Mutations at the interface of a minibinder and an archaeal response regulator

A tryptophan in a loop marks one edge of the binding site on the target, an archaeal two-component response regulator (possibly a single domain of it). Beside it, a set of strands presents nonpolar side chains, an arginine and several acidic residues. All structures and outcomes described here are computed, and none rests on a measured affinity.

Target sequence: MPDLNRVAKRMYNIHPNAMRLVVGEEIDGTFTLESAEFFQTDFQAEGGLDGDDAVYRFATTEHNDAVVVGRQRPGEDGWTMIGEVETVERVDATDATDA

Starting minibinder, 94 residues: HDYGAELAFLALQAKLLYKRYKSNPKVAALFEILIALTAIIRPVIKEYKEKGGKDEELLEKIKALMSIYYIYFEELQEEAKKEKKRQEEEALRQ

The predicted pose of the binder on its target:
Amino acid sequence: MPDLNRVAKRMYNIHPNAMRLVVGEEIDGTFTLESAEFFQTDFQAEGGLDGDDAVYRFATTEHNDAVVVGRQRPGEDGWTMIGEVETVERVDATDATDA
Amino acid sequence: HDYGAELAFLALQAKLLYKRYKSNPKVAALFEILIALTAIIRPVIKEYKEKGGKDEELLEKIKALMSIYYIYFEELQEEAKKEKKRQEEEALRQ
């Protein structure tokens, strides 16, 4: 039986609630996913980083061994590949009271 | 800018949408267009990298082809979104 990617499964289970993601070596922040879907083992998601007006997209790789992330900033012509999701954590509900 | 990585990321997303919504013939047709465009764009990106990533004519060609790719990619995304809504509405009737 095919296994779901562990990172993708965590992201799916937390959404639509805010989550802390560490992506590559540059981003550690609070993301909120507007959408997150599985089809079989394939994961796709879209969302944003707190304090940022860029769009972020997430997809499992063809070999189901990573979740890759692309970013499109306002005014950019295309997508920048940021890297892979390394860490996924729930944001504490008391910390997210104002959201 | 890594056009090869960008194109691979978009192609992955398009393939995932196709696998889920290919029963919609417009989704299937848009995906075939994106496959054809990928086959056209990828060799130009390869040549650009092989020439040291400094050939301005090839860069302008890549930008133009990517713009065309994005037109169809965005249409695929919109049609997939409509198909998702149709399936959800149909499920509620049953």

The binder makes most of its contacts through helix 1, with further contacts from helix 3. Each candidate is made from the best design so far, the incumbent, and compared with it.

The first candidate changes leucine 16 to glutamine in helix 1, where the leucine rests against target Asp42 and Gln44. Its predicted affinity is higher than that of the starting design, and it becomes the incumbent. Gln16 keeps that packing and adds hydrogen bonds to target Gln44 and to the side chain and backbone of Thr60, suggesting that an amide suits this polar patch.

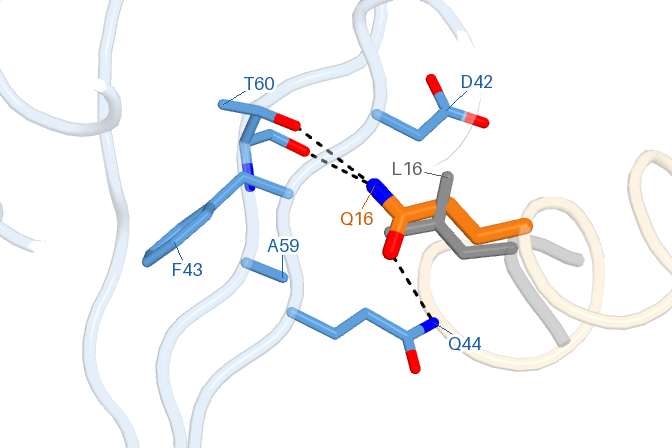
Leucine 16 to glutamine, with the old side chain in gray, the new one in orange, and target residues including Asp42, Gln44 and Thr60 in blue. The close-ups each come from a single predicted structure, whose polar contacts are dashed; the description keeps to bonds found in a majority of the models.

Leucine 12 to phenylalanine enlarges a helix 1 residue that touches target Ala59 and Thr61. The mutation pushes predicted binding sharply downward. The model cannot place this variant reliably, so crowding by the rigid ring is only a possible explanation.

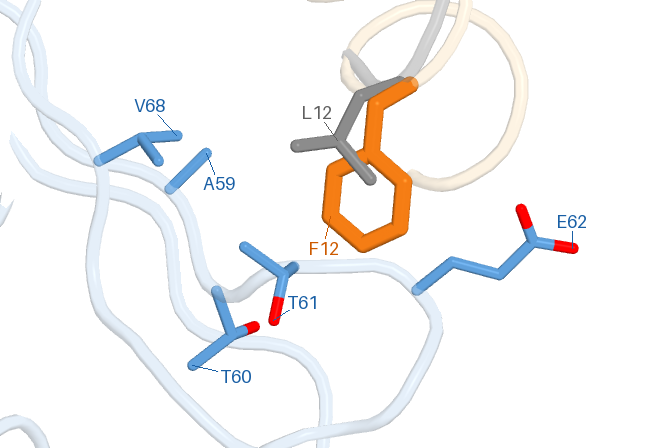
Leucine 12 to phenylalanine, laid onto the earlier design's pose near target Ala59 and Thr61.

Glutamate 6 to histidine alters a helix 1 residue that lies against target Gly78 and Trp79 and hydrogen bonds to the Trp79 backbone. This seems to hurt modelled binding badly. No dependable arrangement of the complex emerges, but histidine may be unable to reproduce the carboxylate's bond to the loop.

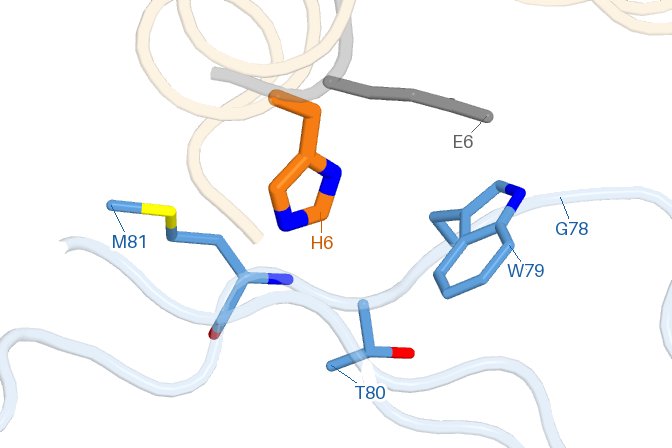
Glutamate 6 to histidine beside target Gly78 and Trp79.

Phenylalanine 9 to valine replaces a helix 1 ring nestled among target Arg57, Val68, Gly70, Trp79 and Met81. In short, the prediction is far worse. The variant's placement is uncertain, although a short, branched side chain would plausibly leave much of this largely nonpolar pocket empty.

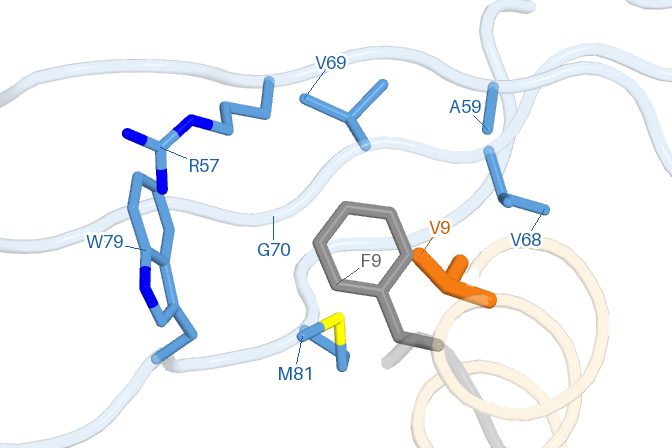
Phenylalanine 9 to valine among target Arg57, Val68, Trp79 and Met81.

The next candidate combines glutamate 6 to lysine, at the target's Trp79 loop, with glutamine 77 to arginine in helix 3, where the glutamine only grazes target Arg57. It is expected to be a much poorer binder. Lys6 still touches Trp79 but loses the backbone hydrogen bond, while Arg77 forms a salt bridge with target Glu46 yet sits close to the positive Arg57. Either the lost bond or charge repulsion could be responsible.

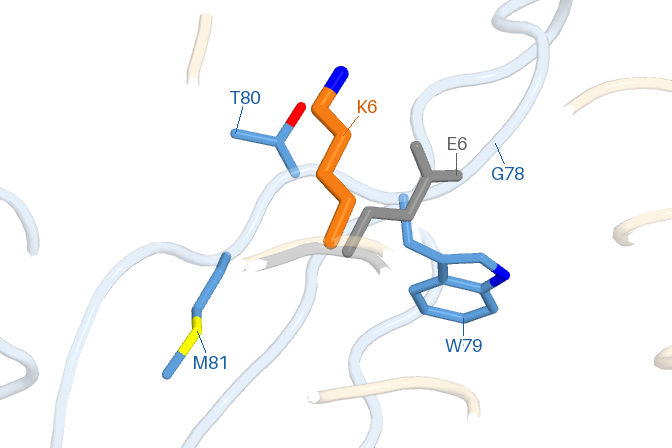
Glutamate 6 to lysine beside target Gly78 and Trp79.

Glutamine 16 to asparagine shortens the side chain that hydrogen bonds to target Gln44 and Thr60. Computed affinity is far lower than the incumbent's. Asn16 still meets target Asp42 and Gln44 but makes none of those bonds, probably because its amide falls short.

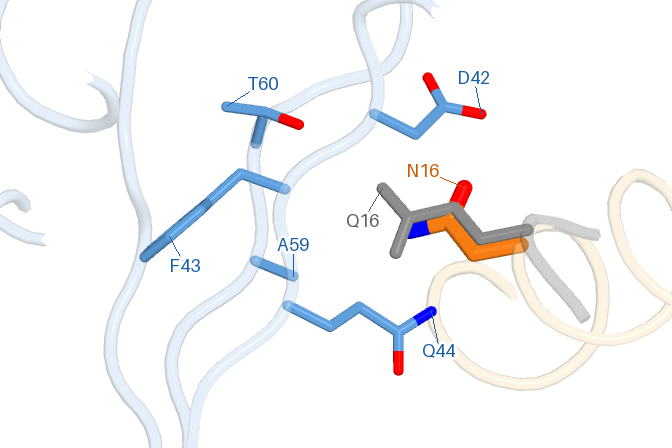
Glutamine 16 to asparagine near target Asp42, Gln44 and Thr60.

Alanine 5 to glutamine and leucine 10 to methionine come together in helix 1, where the alanine contacts target Met81 and the leucine hardly reaches target Trp79. The pair moves predicted binding upward, and both mutations are carried forward. Gln5 stays against Met81 and Met10 settles onto Trp79, while binder Tyr70 shifts from Trp79 to target Asp77. The longer side chains may cover this edge of the site better, but their contributions cannot be separated.

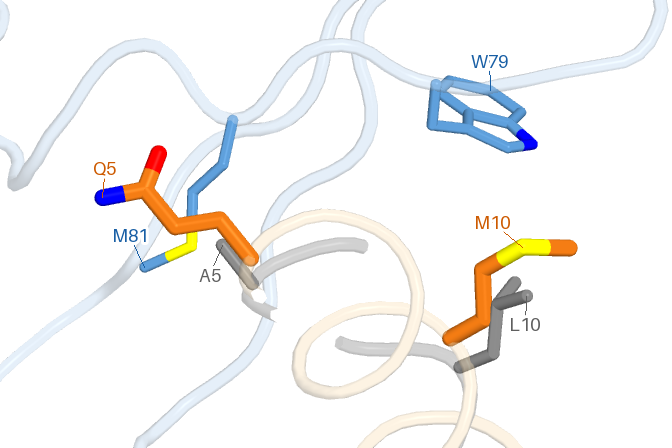
Alanine 5 to glutamine and leucine 10 to methionine, with target Trp79 and Met81.

Leucine 12 to serine is paired with lysine 84 to arginine. The leucine covers target Ala59 and Thr61, and the lysine, in helix 3, forms a salt bridge with target Glu37. Together the mutations appear to weaken modelled binding greatly. Arg84 preserves the bridge, whereas Ser12 merely brushes target Thr60, and binder residues 5, 6 and 9 lose some packing. Lost nonpolar contact at position 12 is a likely cause, though it is not isolated.

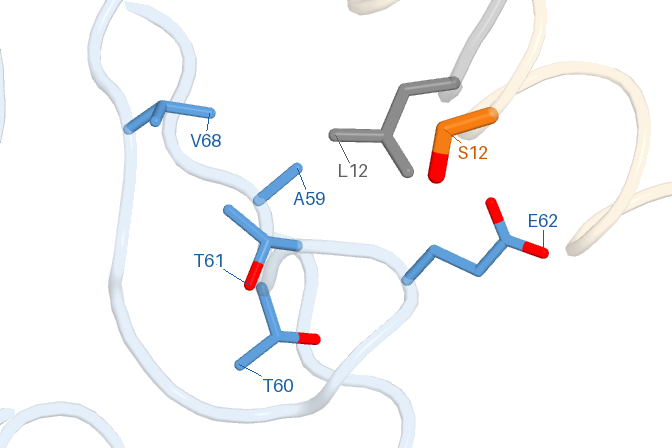
Leucine 12 to serine near target Ala59, Thr60 and Thr61.

Glutamine 13 to tryptophan changes a helix 1 residue that leans on target Arg57 and hydrogen bonds through its own backbone to target Gln44. The computed result is far better, and this candidate becomes the incumbent. Trp13 retains those interactions and also packs against target Gln44 and Ala59, although binder Gln16 loses its bond to the target Thr60 side chain. The broad indole ring probably covers strand surface that glutamine leaves open.

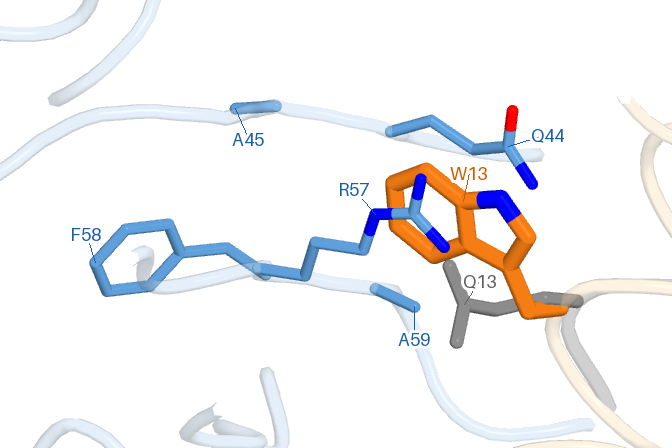
Glutamine 13 to tryptophan with target Gln44, Arg57 and Ala59.

Arginine 20 to histidine affects a helix 1 residue that forms a salt bridge with target Glu37 and lies against target Phe39. The candidate is predicted to bind much more weakly. His20 keeps the Phe39 contact but loses the bridge, consistent with a side chain that is shorter and mostly uncharged.

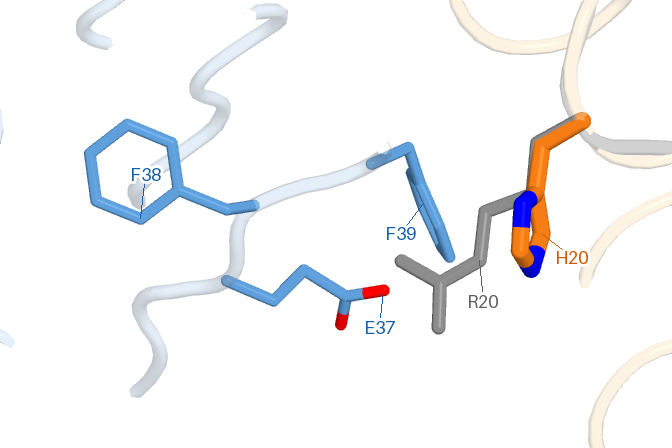
Arginine 20 to histidine near target Glu37 and Phe39.

Glutamine 77 to tryptophan replaces a helix 3 amide that, in the present incumbent, hydrogen bonds to target Arg57. Predicted affinity is much lower. Trp77 rests against Arg57 without that bond, which suggests that bulk is a poor substitute for a hydrogen bond acceptor here.

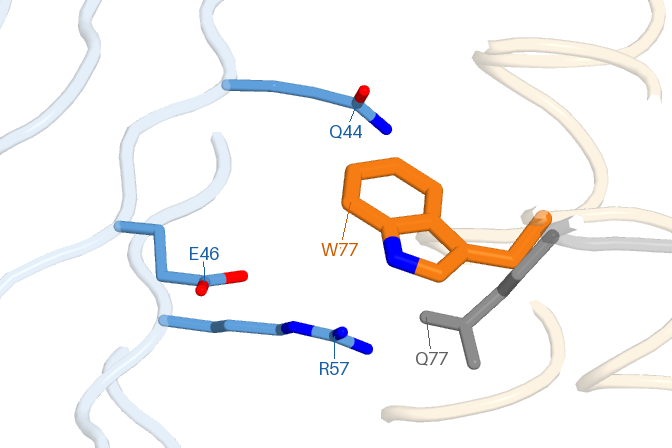
Glutamine 77 to tryptophan near target Gln44, Glu46 and Arg57.

Phenylalanine 9 to tyrosine, in the pocket beside target Trp79, comes with lysine 19 to leucine, at a helix 1 salt bridge to target Asp42. The combination drives computed binding steeply downward. Tyr9 hydrogen bonds to the backbone of target Arg57 and Gly70 but leaves Met81, and Leu19 has little contact with the target. The missing bridge, the cost of burying a hydroxyl, or both may explain the decline.

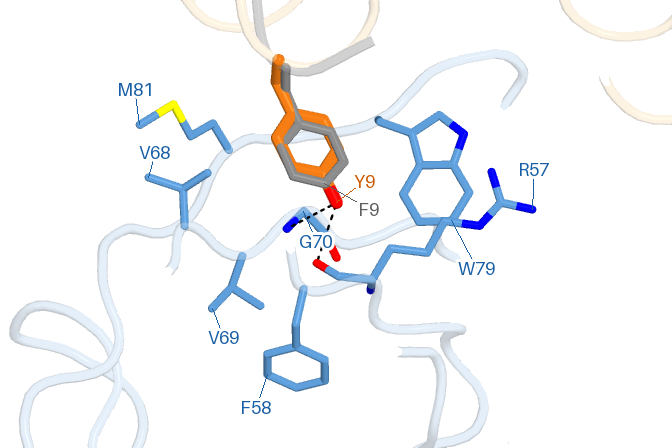
Phenylalanine 9 to tyrosine among target Arg57, Gly70, Trp79 and Met81.

Phenylalanine 9 to leucine changes the same pocket residue, alongside phenylalanine 73 to tyrosine in helix 3, where the ring skims target Arg57 and Trp79. The pair seems to matter little for predicted binding, and the incumbent stays. Leu9 touches only target Gly70 and Met81, while Tyr73 gains a hydrogen bond to Arg57. That gain may offset the reduced packing, but neither mutation is tested alone.

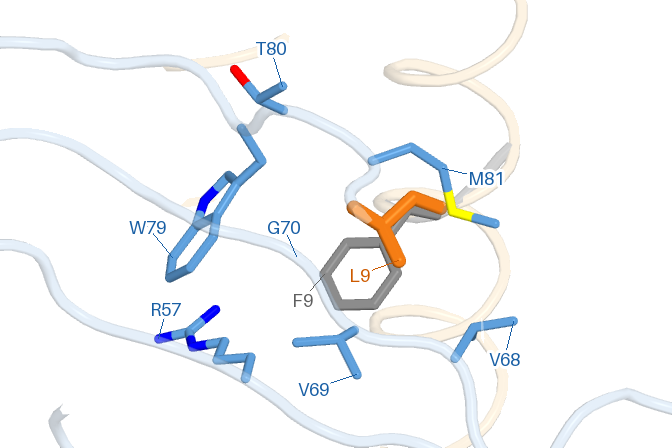
Phenylalanine 9 to leucine among target Val68, Gly70, Trp79 and Met81.

Glutamine 16 to histidine replaces the amide bonded to target Gln44 and the Thr60 backbone. In a word, the prediction is worse. His16 keeps the backbone bond but trades the one with Gln44 for one with target Asp42. These similar contacts do not readily explain the decline.

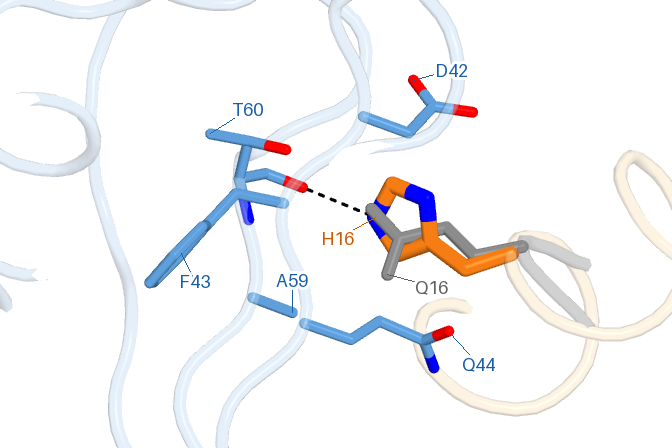
Glutamine 16 to histidine near target Asp42, Gln44 and Thr60.

Glutamine 16 to leucine restores the starting residue at the same polar patch. This is expected to be a roughly neutral change, and Gln16 is retained. Leu16 forms no hydrogen bonds but packs against target Ala59 as well as Asp42 and Gln44, which may compensate. Glutamine's earlier advantage thus appears to depend on the surrounding binder residues, which now include Trp13.

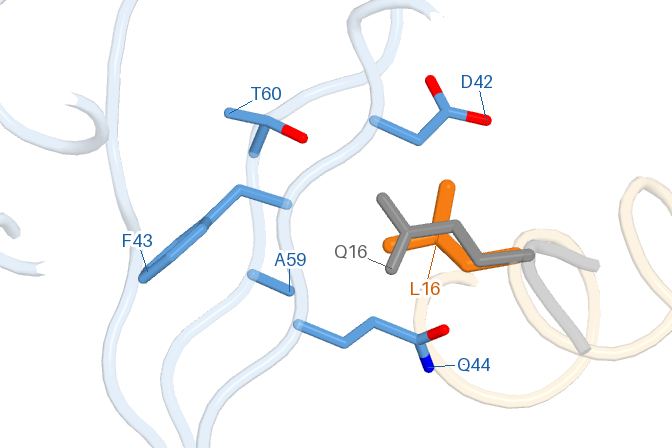
Glutamine 16 to leucine near target Asp42, Gln44 and Ala59.

Phenylalanine 9 to tyrosine and glutamine 77 to lysine together alter the pocket ring and the helix 3 amide bonded to target Arg57. Modelled affinity is far below the incumbent's. Tyr9 again bonds to the backbone of target Arg57 and Gly70, while Lys77 finds no stable partner, perhaps because the arginine repels it. Both candidates carrying Tyr9 fare poorly, but each also loses a polar interaction at its other mutated position, so the tyrosine's own effect is unresolved.

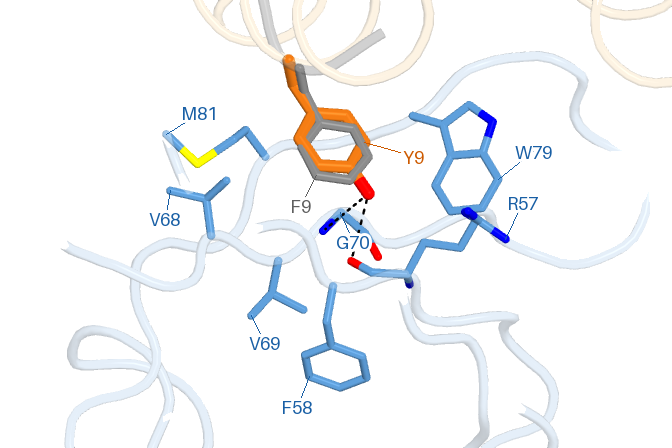
Phenylalanine 9 to tyrosine with target Arg57, Val68, Gly70 and Trp79.

Arginine 20 to serine shortens the residue that meets target Glu37 and Phe39. The mutation sends predicted binding sharply downward. Like histidine, Ser20 touches Phe39 without the salt bridge, strengthening the inference that pairing with Glu37 matters.

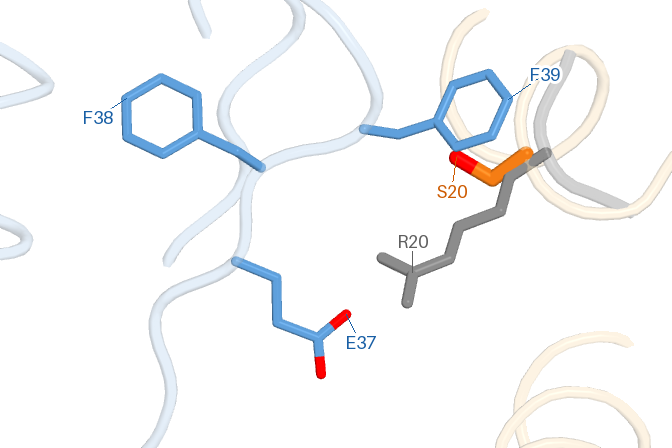
Arginine 20 to serine near target Glu37 and Phe39.

The best design overall carries alanine 5 to glutamine, leucine 10 to methionine, glutamine 13 to tryptophan and leucine 16 to glutamine. It is predicted to bind far better than the starting design, and its interface is modelled with confidence.

Final sequence: HDYGQELAFMALWAKQLYKRYKSNPKVAALFEILIALTAIIRPVIKEYKEKGGKDEELLEKIKALMSIYYIYFEELQEEAKKEKKRQEEEALRQ

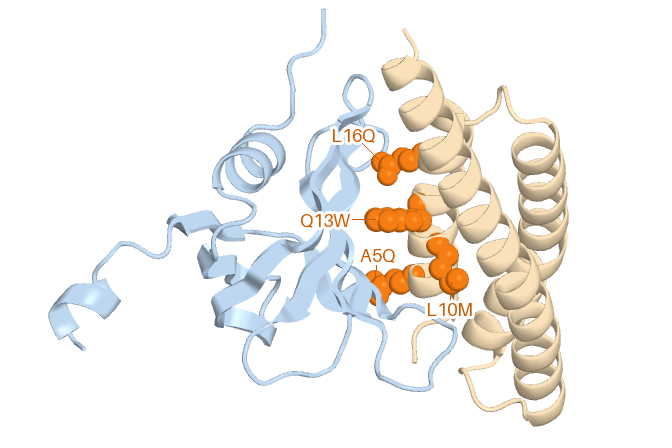
The final complex, with the target in pale blue, the binder in pale orange, and side chains that differ from the start as orange spheres.

Against this target, the predictions favor a helix with a nonpolar center and polar flanks. At the binder's center, Phe9 fills the pocket beside target Trp79, Leu12 covers target Ala59 and Thr61, and Trp13, the largest gain from a single mutation, spreads across target Gln44, Arg57 and Ala59. Binder Gln5 and Met10 are favored as a pair, and position 16 accepts glutamine or, in the final background, leucine. On the flanks, the predictions favor binder Glu6 bonded to the target's loop backbone, Arg20 paired with target Glu37, and Gln77 of helix 3 accepting a hydrogen bond from target Arg57. Binder Lys15, Lys19 and Lys84 also pair with acidic target residues, though none is tested alone.

The predictions disfavor histidine at position 6, valine at 9, phenylalanine at 12, asparagine or histidine at 16, loss of the long positive side chain at 20, and tryptophan at 77. On the weaker evidence of paired mutations, they also argue against a positive charge at 6 or 77, tyrosine at 9, serine at 12 and leucine at 19.